# Shaping a minibinder against a Chitinophagaceae phospholipid-binding protein

The starting design is a helical minibinder of 72 residues. It lies across a surface made mostly of loops on its target, a PBP-family phospholipid-binding protein from Chitinophagaceae.

Target sequence: MSNLSRQFEPSKAIDYKVLNVNSPSFEAGHMIPIEYTCDGRNTNPPLEIEHIPHEARSLAIIMDDPDARYNPFVHWVIWNIPITKHIHEGFNHGINGINDFGRTRYEGPCPPTGIHKYYIKVYALNGILDLPPGSSKKQLEKAMSDQIIAFGELTGQYQRKNSK

Starting binder: MSLRDYYEALVEIAEEDGDDAADRVERLFEEYDADSDEDAAKAFYNLAQNAFAAFAQGDDDLLAEIEERFGL

In silico complex, binder last:
Amino acid sequence: MSNLSRQFEPSKAIDYKVLNVNSPSFEAGHMIPIEYTCDGRNTNPPLEIEHIPHEARSLAIIMDDPDARYNPFVHWVIWNIPITKHIHEGFNHGINGINDFGRTRYEGPCPPTGIHKYYIKVYALNGILDLPPGSSKKQLEKAMSDQIIAFGELTGQYQRKNSK
Amino acid sequence: MSLRDYYEALVEIAEEDGDDAADRVERLFEEYDADSDEDAAKAFYNLAQNAFAAFAQGDDDLLAEIEERFGL
């Protein structure tokens, strides 16, 4: 009977398809405009998502900051988004999870010190999740782990201005 | 220094918003880290980011939620 219970499945090495995630408001790797941060209107940036597989049934988004002390710091958790190429500012067509502000919504970059990198991760799923509103990033990751068929990310940076 | 003392120092830095604010905040993190375990240090960092966001947005509800959540 054997100690061959270790998982040696070739399908674990299969490529997820790549989503192309961009924003009309900033270039990848560049500064996130102030209106999408704690120093402005504090709303999500607009996103453009390309290469969504035909079989996708929903989208999920996680935005976090791995540069935070004892990281990552979670800014946005949302799932069961109907398939769309466009995520508009103030987007609310999904189920919101809890972020590290204790809120169930987008909360923008607000690094206490330094320049931080922010990762807006977009997942295309082949189903709809049965996950309660207010669930965490970790709960979403667990719930979607076997349903991800495409992934892409957009990065940006932010540093709060010196004000004097 | 207690957590309340550190929180009050953060608030003072945020209100003054001086040219040295980031350096002062970094020193507070270093001081707290030296006297705390990692879980406590993580909690204080989360408190700081929440507090700065609340002040930047004028979000009195977030401040009240923070104070309740952290026992302040």

Binder helix 3 supplies most of the interface, running from the target's Y70, past F73, P112 and F101, to C38. Acidic side chains flank it: helix 2 pairs with the target's R69, while helix 4 and the loop before it meet the target's R103 and R105.

None of these binders has been made or assayed, so all structures and effects on binding are predictions. Each candidate carries one or more swaps in the binder and is compared with the parent sequence, the best design up to that point.

## Q49→F, A53→G and Q57→F

In the parent sequence, Q49 packs against the target's F73, F101, C110 and P112, and A53 against F101 and C110. Q57 hydrogen-bonds to the target backbone at C38 and G40.

Predicted affinity decreases sharply. F49 trades the target's F101 and C110 for A68, P111 and H116, G53 hardly reaches the surface, and F57 cannot make the hydrogen bonds. Helix 2 also loses contacts with the target's R69. Bulky rings and a helix-weakening glycine may together unsettle the fit.

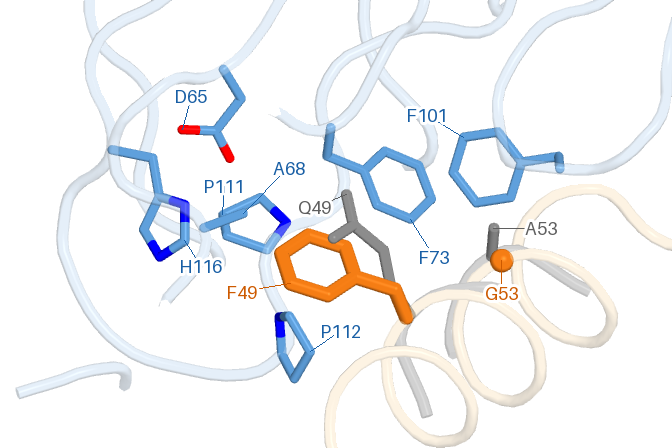
Q49→F and A53→G near target F73, F101, P111 and P112, with old side chains gray, new ones orange and target residues blue. Here and below, any dashes link polar atoms that lie close in one sampled model; the text goes by what most predictions agree on, which may be fewer bonds.

## Q57→L, L62→G and E65→D

Binder Q57 bonds to the backbone of the target's C38 loop, while L62 packs on target R103 and E65 forms a salt bridge with it.

The candidate underperforms in silico. D65 of the binder keeps the salt bridge, but L57 only packs, G62 scarcely touches R103, and binder D59 loses target R105. The cost may be shared among these losses.

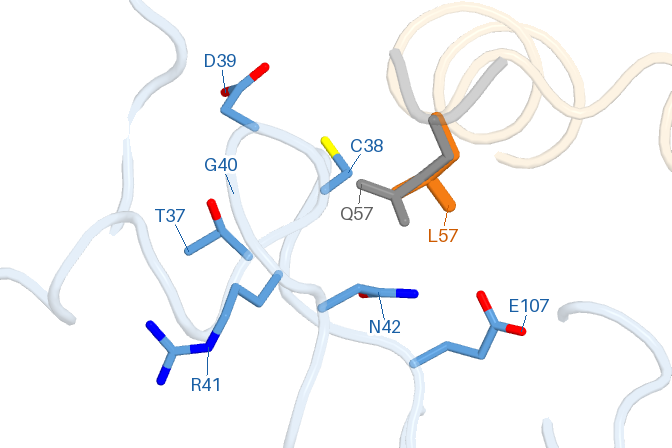
Q57→L beside target C38, G40 and N42.

## E38→Q

Binder E38 only grazes the target's Y70. Removing its charge leaves predicted affinity essentially unchanged. Q38 packs on the ring, but this peripheral contact seems to count for little, and the swap is not kept.

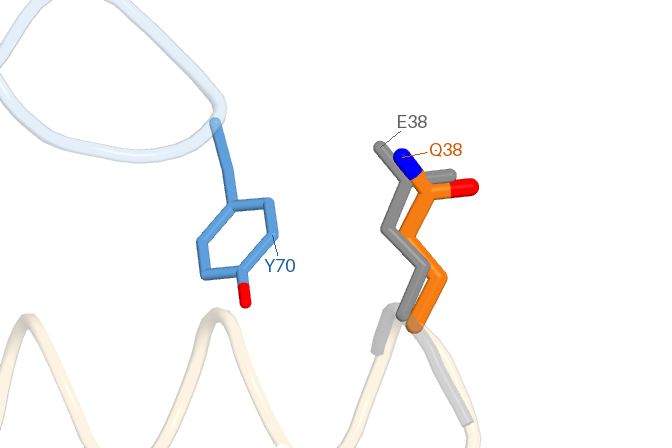
E38→Q beside target Y70.

## D59→S

D59, in a binder loop, forms salt bridges with the target's R103 and R105.

This swap is predicted to impair binding. S59 finds no lasting contact, and nearby binder Q57 loses its hydrogen bonds to target C38 and G40. The carboxylate probably both complements the arginines and holds the end of helix 3 in place.

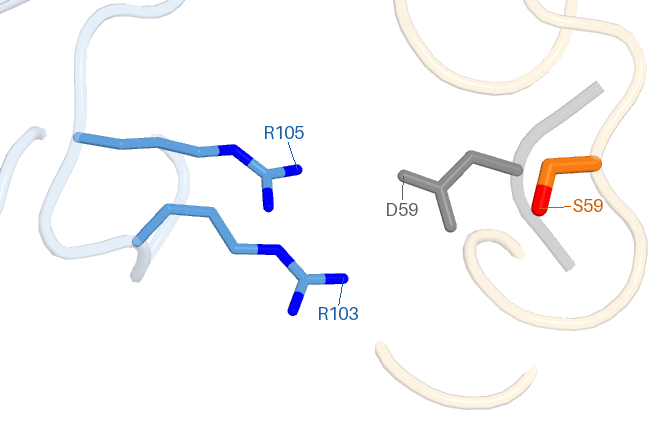
D59→S with target R103 and R105.

## G18→H, E26→N and Y45→F

Binder G18 has no stable contact. E26 pairs with the target's R69 and hydrogen-bonds to T113, and Y45 rests on target A68, R69 and P112.

Predicted affinity is lower. H18 remains unengaged, F45 keeps the packing and adds target Y70, and N26 retains the T113 bond but loses the salt bridge. The missing charge is a plausible cause, though it is not tested alone.

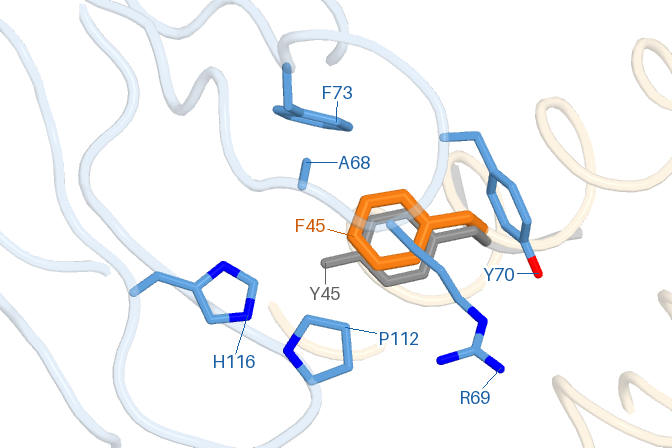
Y45→F among target A68, R69, Y70 and P112.

## D17→W, N50→K and E65→W

Binder D17 makes a backbone hydrogen bond with target S163. N50 bonds to the backbone of target D100 and packs on F101, and E65 pairs with target R103.

The predicted effect is strongly negative, and the model cannot place the binder reliably. With no trustworthy contacts to inspect, one can only suspect that removing acids and adding lysine suits this arginine-rich surface poorly.

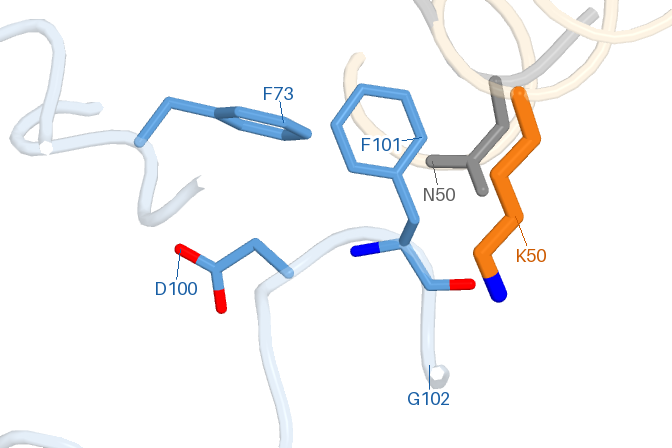
N50→K near target D100 and F101.

## D17→L, A56→Q and Q57→E

Binder D17 contacts the target's S163, A56 sits against target C38, and Q57 bonds to the backbone of that same loop.

Predicted affinity is far lower, and the binding geometry is uncertain. Glutamine may crowd the space at 56, and glutamate cannot donate hydrogen bonds as Q57 can, but both explanations are conjecture. The starting design remains the parent sequence.

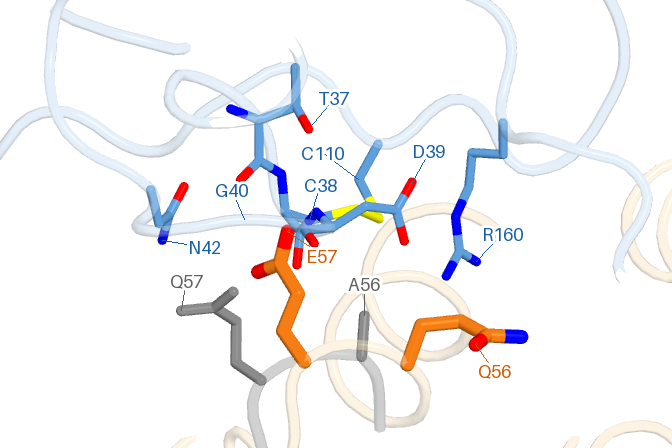
Q57→E and A56→Q, laid onto the earlier design's pose, near target C38, D39 and G40.

## A53→S, Q57→M and L62→F

Binder A53 touches the target's F101 and C110, Q57 engages the C38 loop, and L62 lies on target R103.

The candidate performs about as well in silico as the parent sequence, which stays. S53 keeps alanine's partners, M57 packs without hydrogen bonds, and F62 adds target F101. Binder D23 gains a salt bridge to target K164 as D59 loses R105. Gains may offset losses, so the Q57 hydrogen bonds appear not to be indispensable.

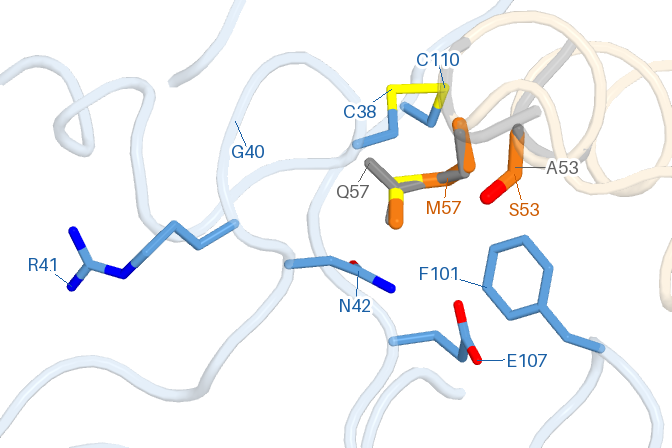
Q57→M and A53→S among target C38, N42, F101 and C110.

## K42→L

Binder K42 lies against the target's Y70. With leucine there, the predicted effect is neutral. L42 keeps Y70 and also reaches target N71, suggesting that the contact needs the side chain's carbons more than its charge. Lysine stays.

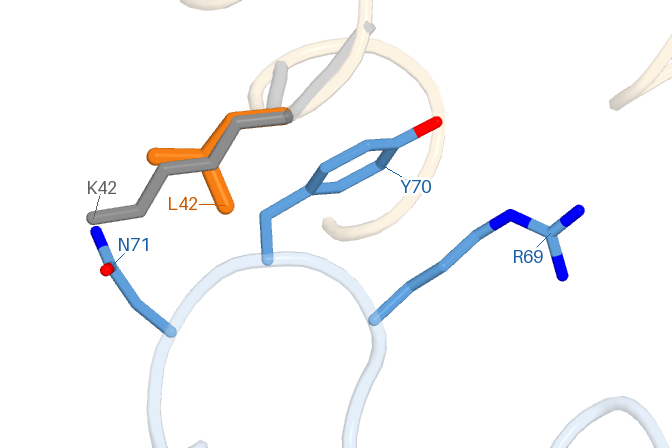
K42→L beside target Y70 and N71.

## A53→M

The methyl group of binder A53 touches the target's F101 and C110.

Predicted affinity increases, and this candidate becomes the parent sequence. M53 keeps those contacts and extends to target C38, N42 and E107, while binder Q57 gives up its packing on C38. A long, flexible, nonpolar side chain apparently fills space that alanine leaves empty between the loops.

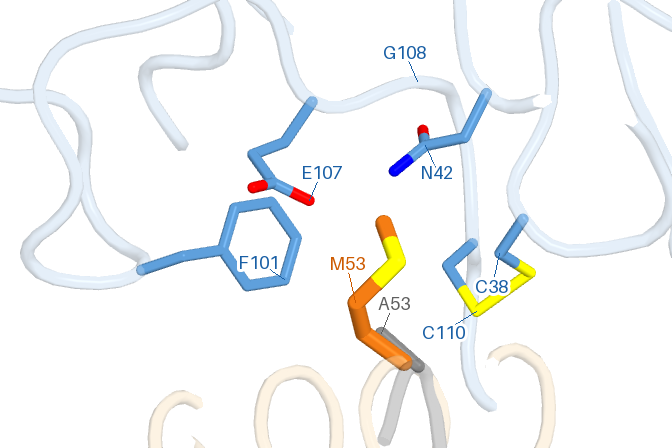
A53→M among target C38, N42, F101, E107 and C110.

## A22→P, Y45→A and M53→H

Binder A22 touches target T113 and S163. Y45 covers target A68, R69, Y70 and P112, and M53 sits between the C38, F101 and C110 loops.

Predicted affinity holds steady, so the parent sequence stands. A45 retains only target R69, but P22 gains a backbone hydrogen bond with T113, and H53 keeps most of methionine's packing while bonding to the backbone of target G108. These gains may mask a cost of removing the tyrosine.

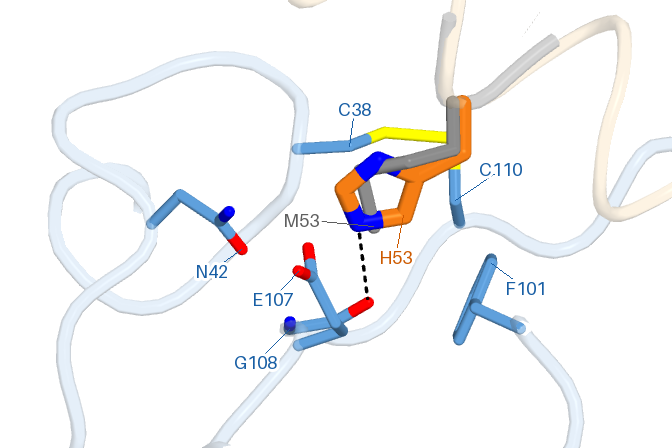
M53→H near target C38, F101, G108 and C110.

## Q49→E

Binder Q49 is surrounded by the target's F73, F101, C110 and P112.

The swap is predicted to improve binding and is carried forward. E49 preserves the packing and gains a hydrogen bond to the backbone of target C110. Nearby, binder Y45 picks up target F73 and A48 picks up P112. Glutamate has nearly the shape of glutamine and is a stronger hydrogen-bond acceptor, which seems to outweigh repulsion from the target's nearby D65.

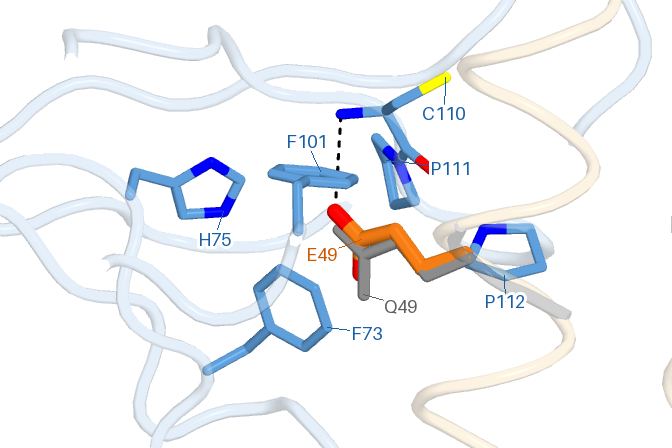
Q49→E among target F73, H75, F101, C110 and P112.

## G18→S

Binder G18 just brushes the target's N162. Serine makes no appreciable difference to predicted affinity and is not retained. It has no persistent target contact, as with histidine earlier, so this loop position probably contributes little directly.

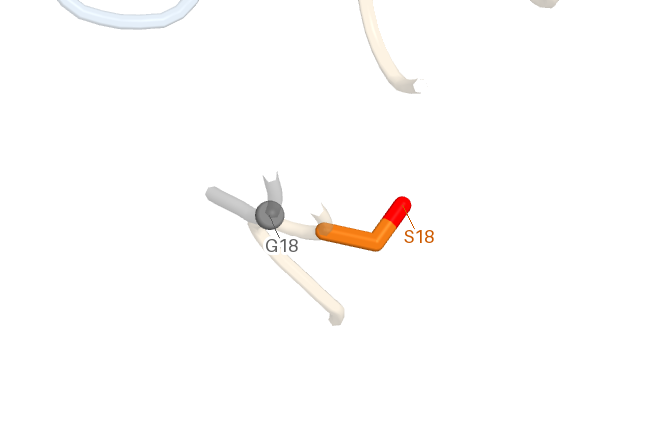
G18→S, with no target residue close enough to be drawn.

## D19→E, A22→P and F29→Y

Binder D19 has no regular partner, A22 packs on target T113, and F29 lies on target R69, P112 and T113.

Predicted affinity stays level, and the parent sequence is kept. E19 skims target K161 and N162, P22 packs on them and makes a backbone hydrogen bond with T113, and binder D17 pairs with target R160. However, Y29 loses P112, and binder Y45 loses A68 and F73. Gains at the edge may balance losses nearer the center.

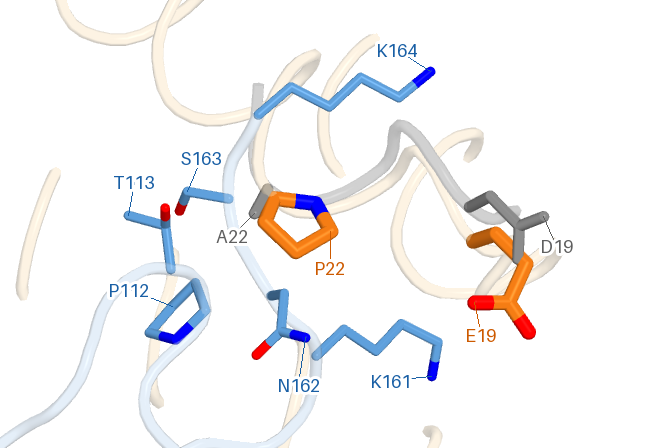
A22→P and D19→E near target T113, K161 and N162.

## F29→Y

Here the swap at binder F29, which touches target R69, P112 and T113, is made alone.

The predicted effect is negligible, and phenylalanine stays. Y29 keeps only T113 and binder Y45 loses packing, while binder D17 gains target R160 and E26 bonds to T113. The hydroxyl seems to redistribute contacts without net benefit.

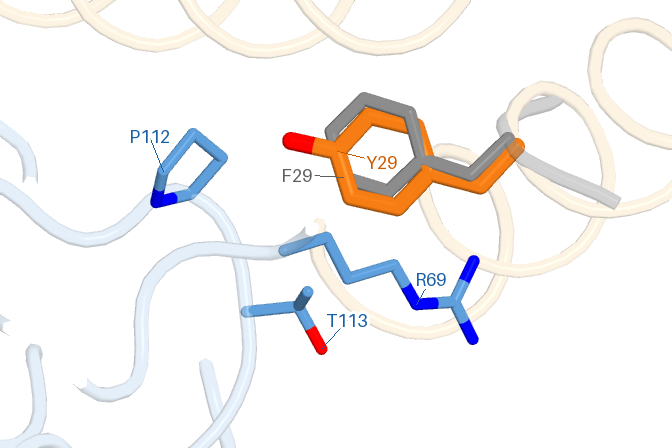
F29→Y beside target R69, P112 and T113.

## D19→E, A22→P and A51→L

Neither D19 nor A51 of the binder touches the target consistently, and A22 rests on target T113.

This candidate outperforms the parent sequence in silico and replaces it. P22 still packs on T113, E19 grazes target N162, and L51 makes no stable contact. Binder D17 exchanges its bond to N162 for a salt bridge with target R160 and a backbone hydrogen bond with K161.

The contacts do not clearly explain the gain, since the R160 bridge also appears in neutral candidates. Leucine might stabilize the binder's fold and proline might stiffen the start of helix 2, but none of these swaps is tested alone.

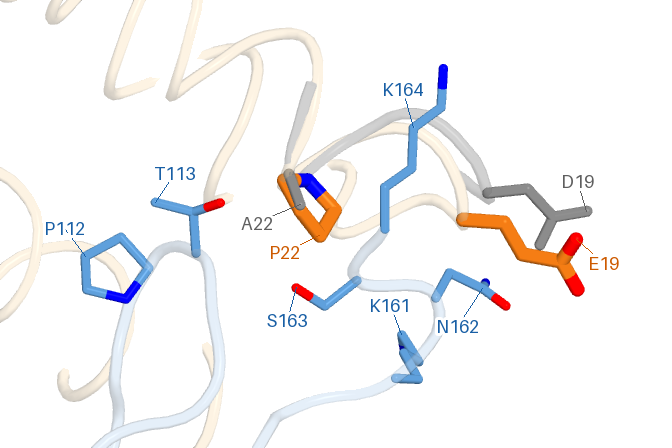
A22→P and D19→E beside target T113, K161 and N162.

## E38→Y

In the current parent sequence, binder E38 packs on the target's Y70.

Predicted affinity is about the same with tyrosine, so glutamate stays. Y38 packs on Y70 and hydrogen-bonds to its backbone, while binder D17 loses its backbone bond to target K161. As with glutamine, extra contact here seems to bring little.

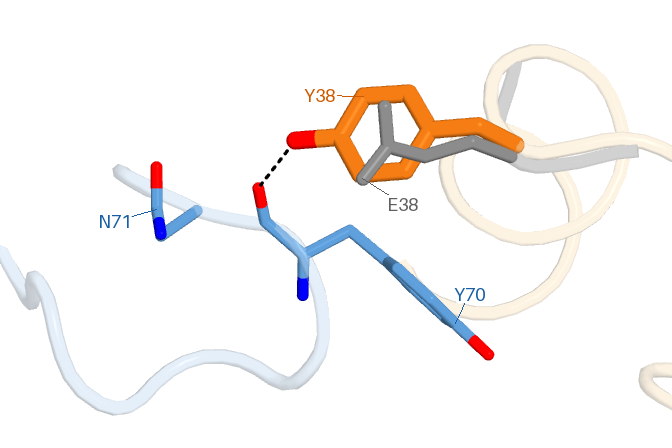
E38→Y beside target Y70 and N71.

## The resulting design

The best design overall carries A53→M, Q49→E, D19→E, A22→P and A51→L. Its modelled interface is confident, and its predicted affinity is much higher than that of the starting design.

Final binder: MSLRDYYEALVEIAEEDGEDAPDRVERLFEEYDADSDEDAAKAFYNLAENLFMAFAQGDDDLLAEIEERFGL

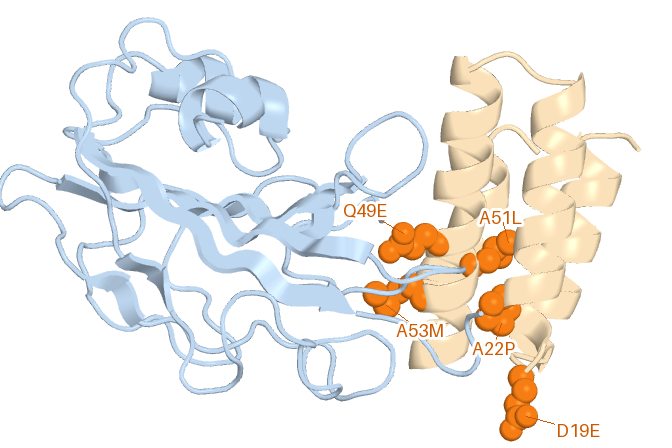
The whole final complex, with the target pale blue, the binder pale orange and the side chains that differ from the start as orange spheres.

## What the target wants from a binder

The predictions favor a helix that fills the surface around the target's F73, F101, C110 and P112. The clearest preferences are glutamate at binder position 49, bonding to the C110 backbone, and methionine at 53, reaching toward target C38 and E107. Binder F29, Y45 and F52 add packing on P112, though 29 and 45 show some tolerance, and the amides of N50 and Q57 meet the target backbone.

Around this center, the predictions favor acidic side chains. Binder D59 faces target R103 and R105 and has the most direct support. E65 also meets R103, E26 and D33 meet target R69, and D17 meets R160 and K161. Binder positions 18, 38 and 42 are indifferent to the swaps tried.

The main thing to avoid is removing the charge at 59. Evidence from combined swaps also cautions against stripping the other acids, placing glycine at 53 or 62, adding phenylalanine at 49 and 57, or introducing K50, Q56 or E57.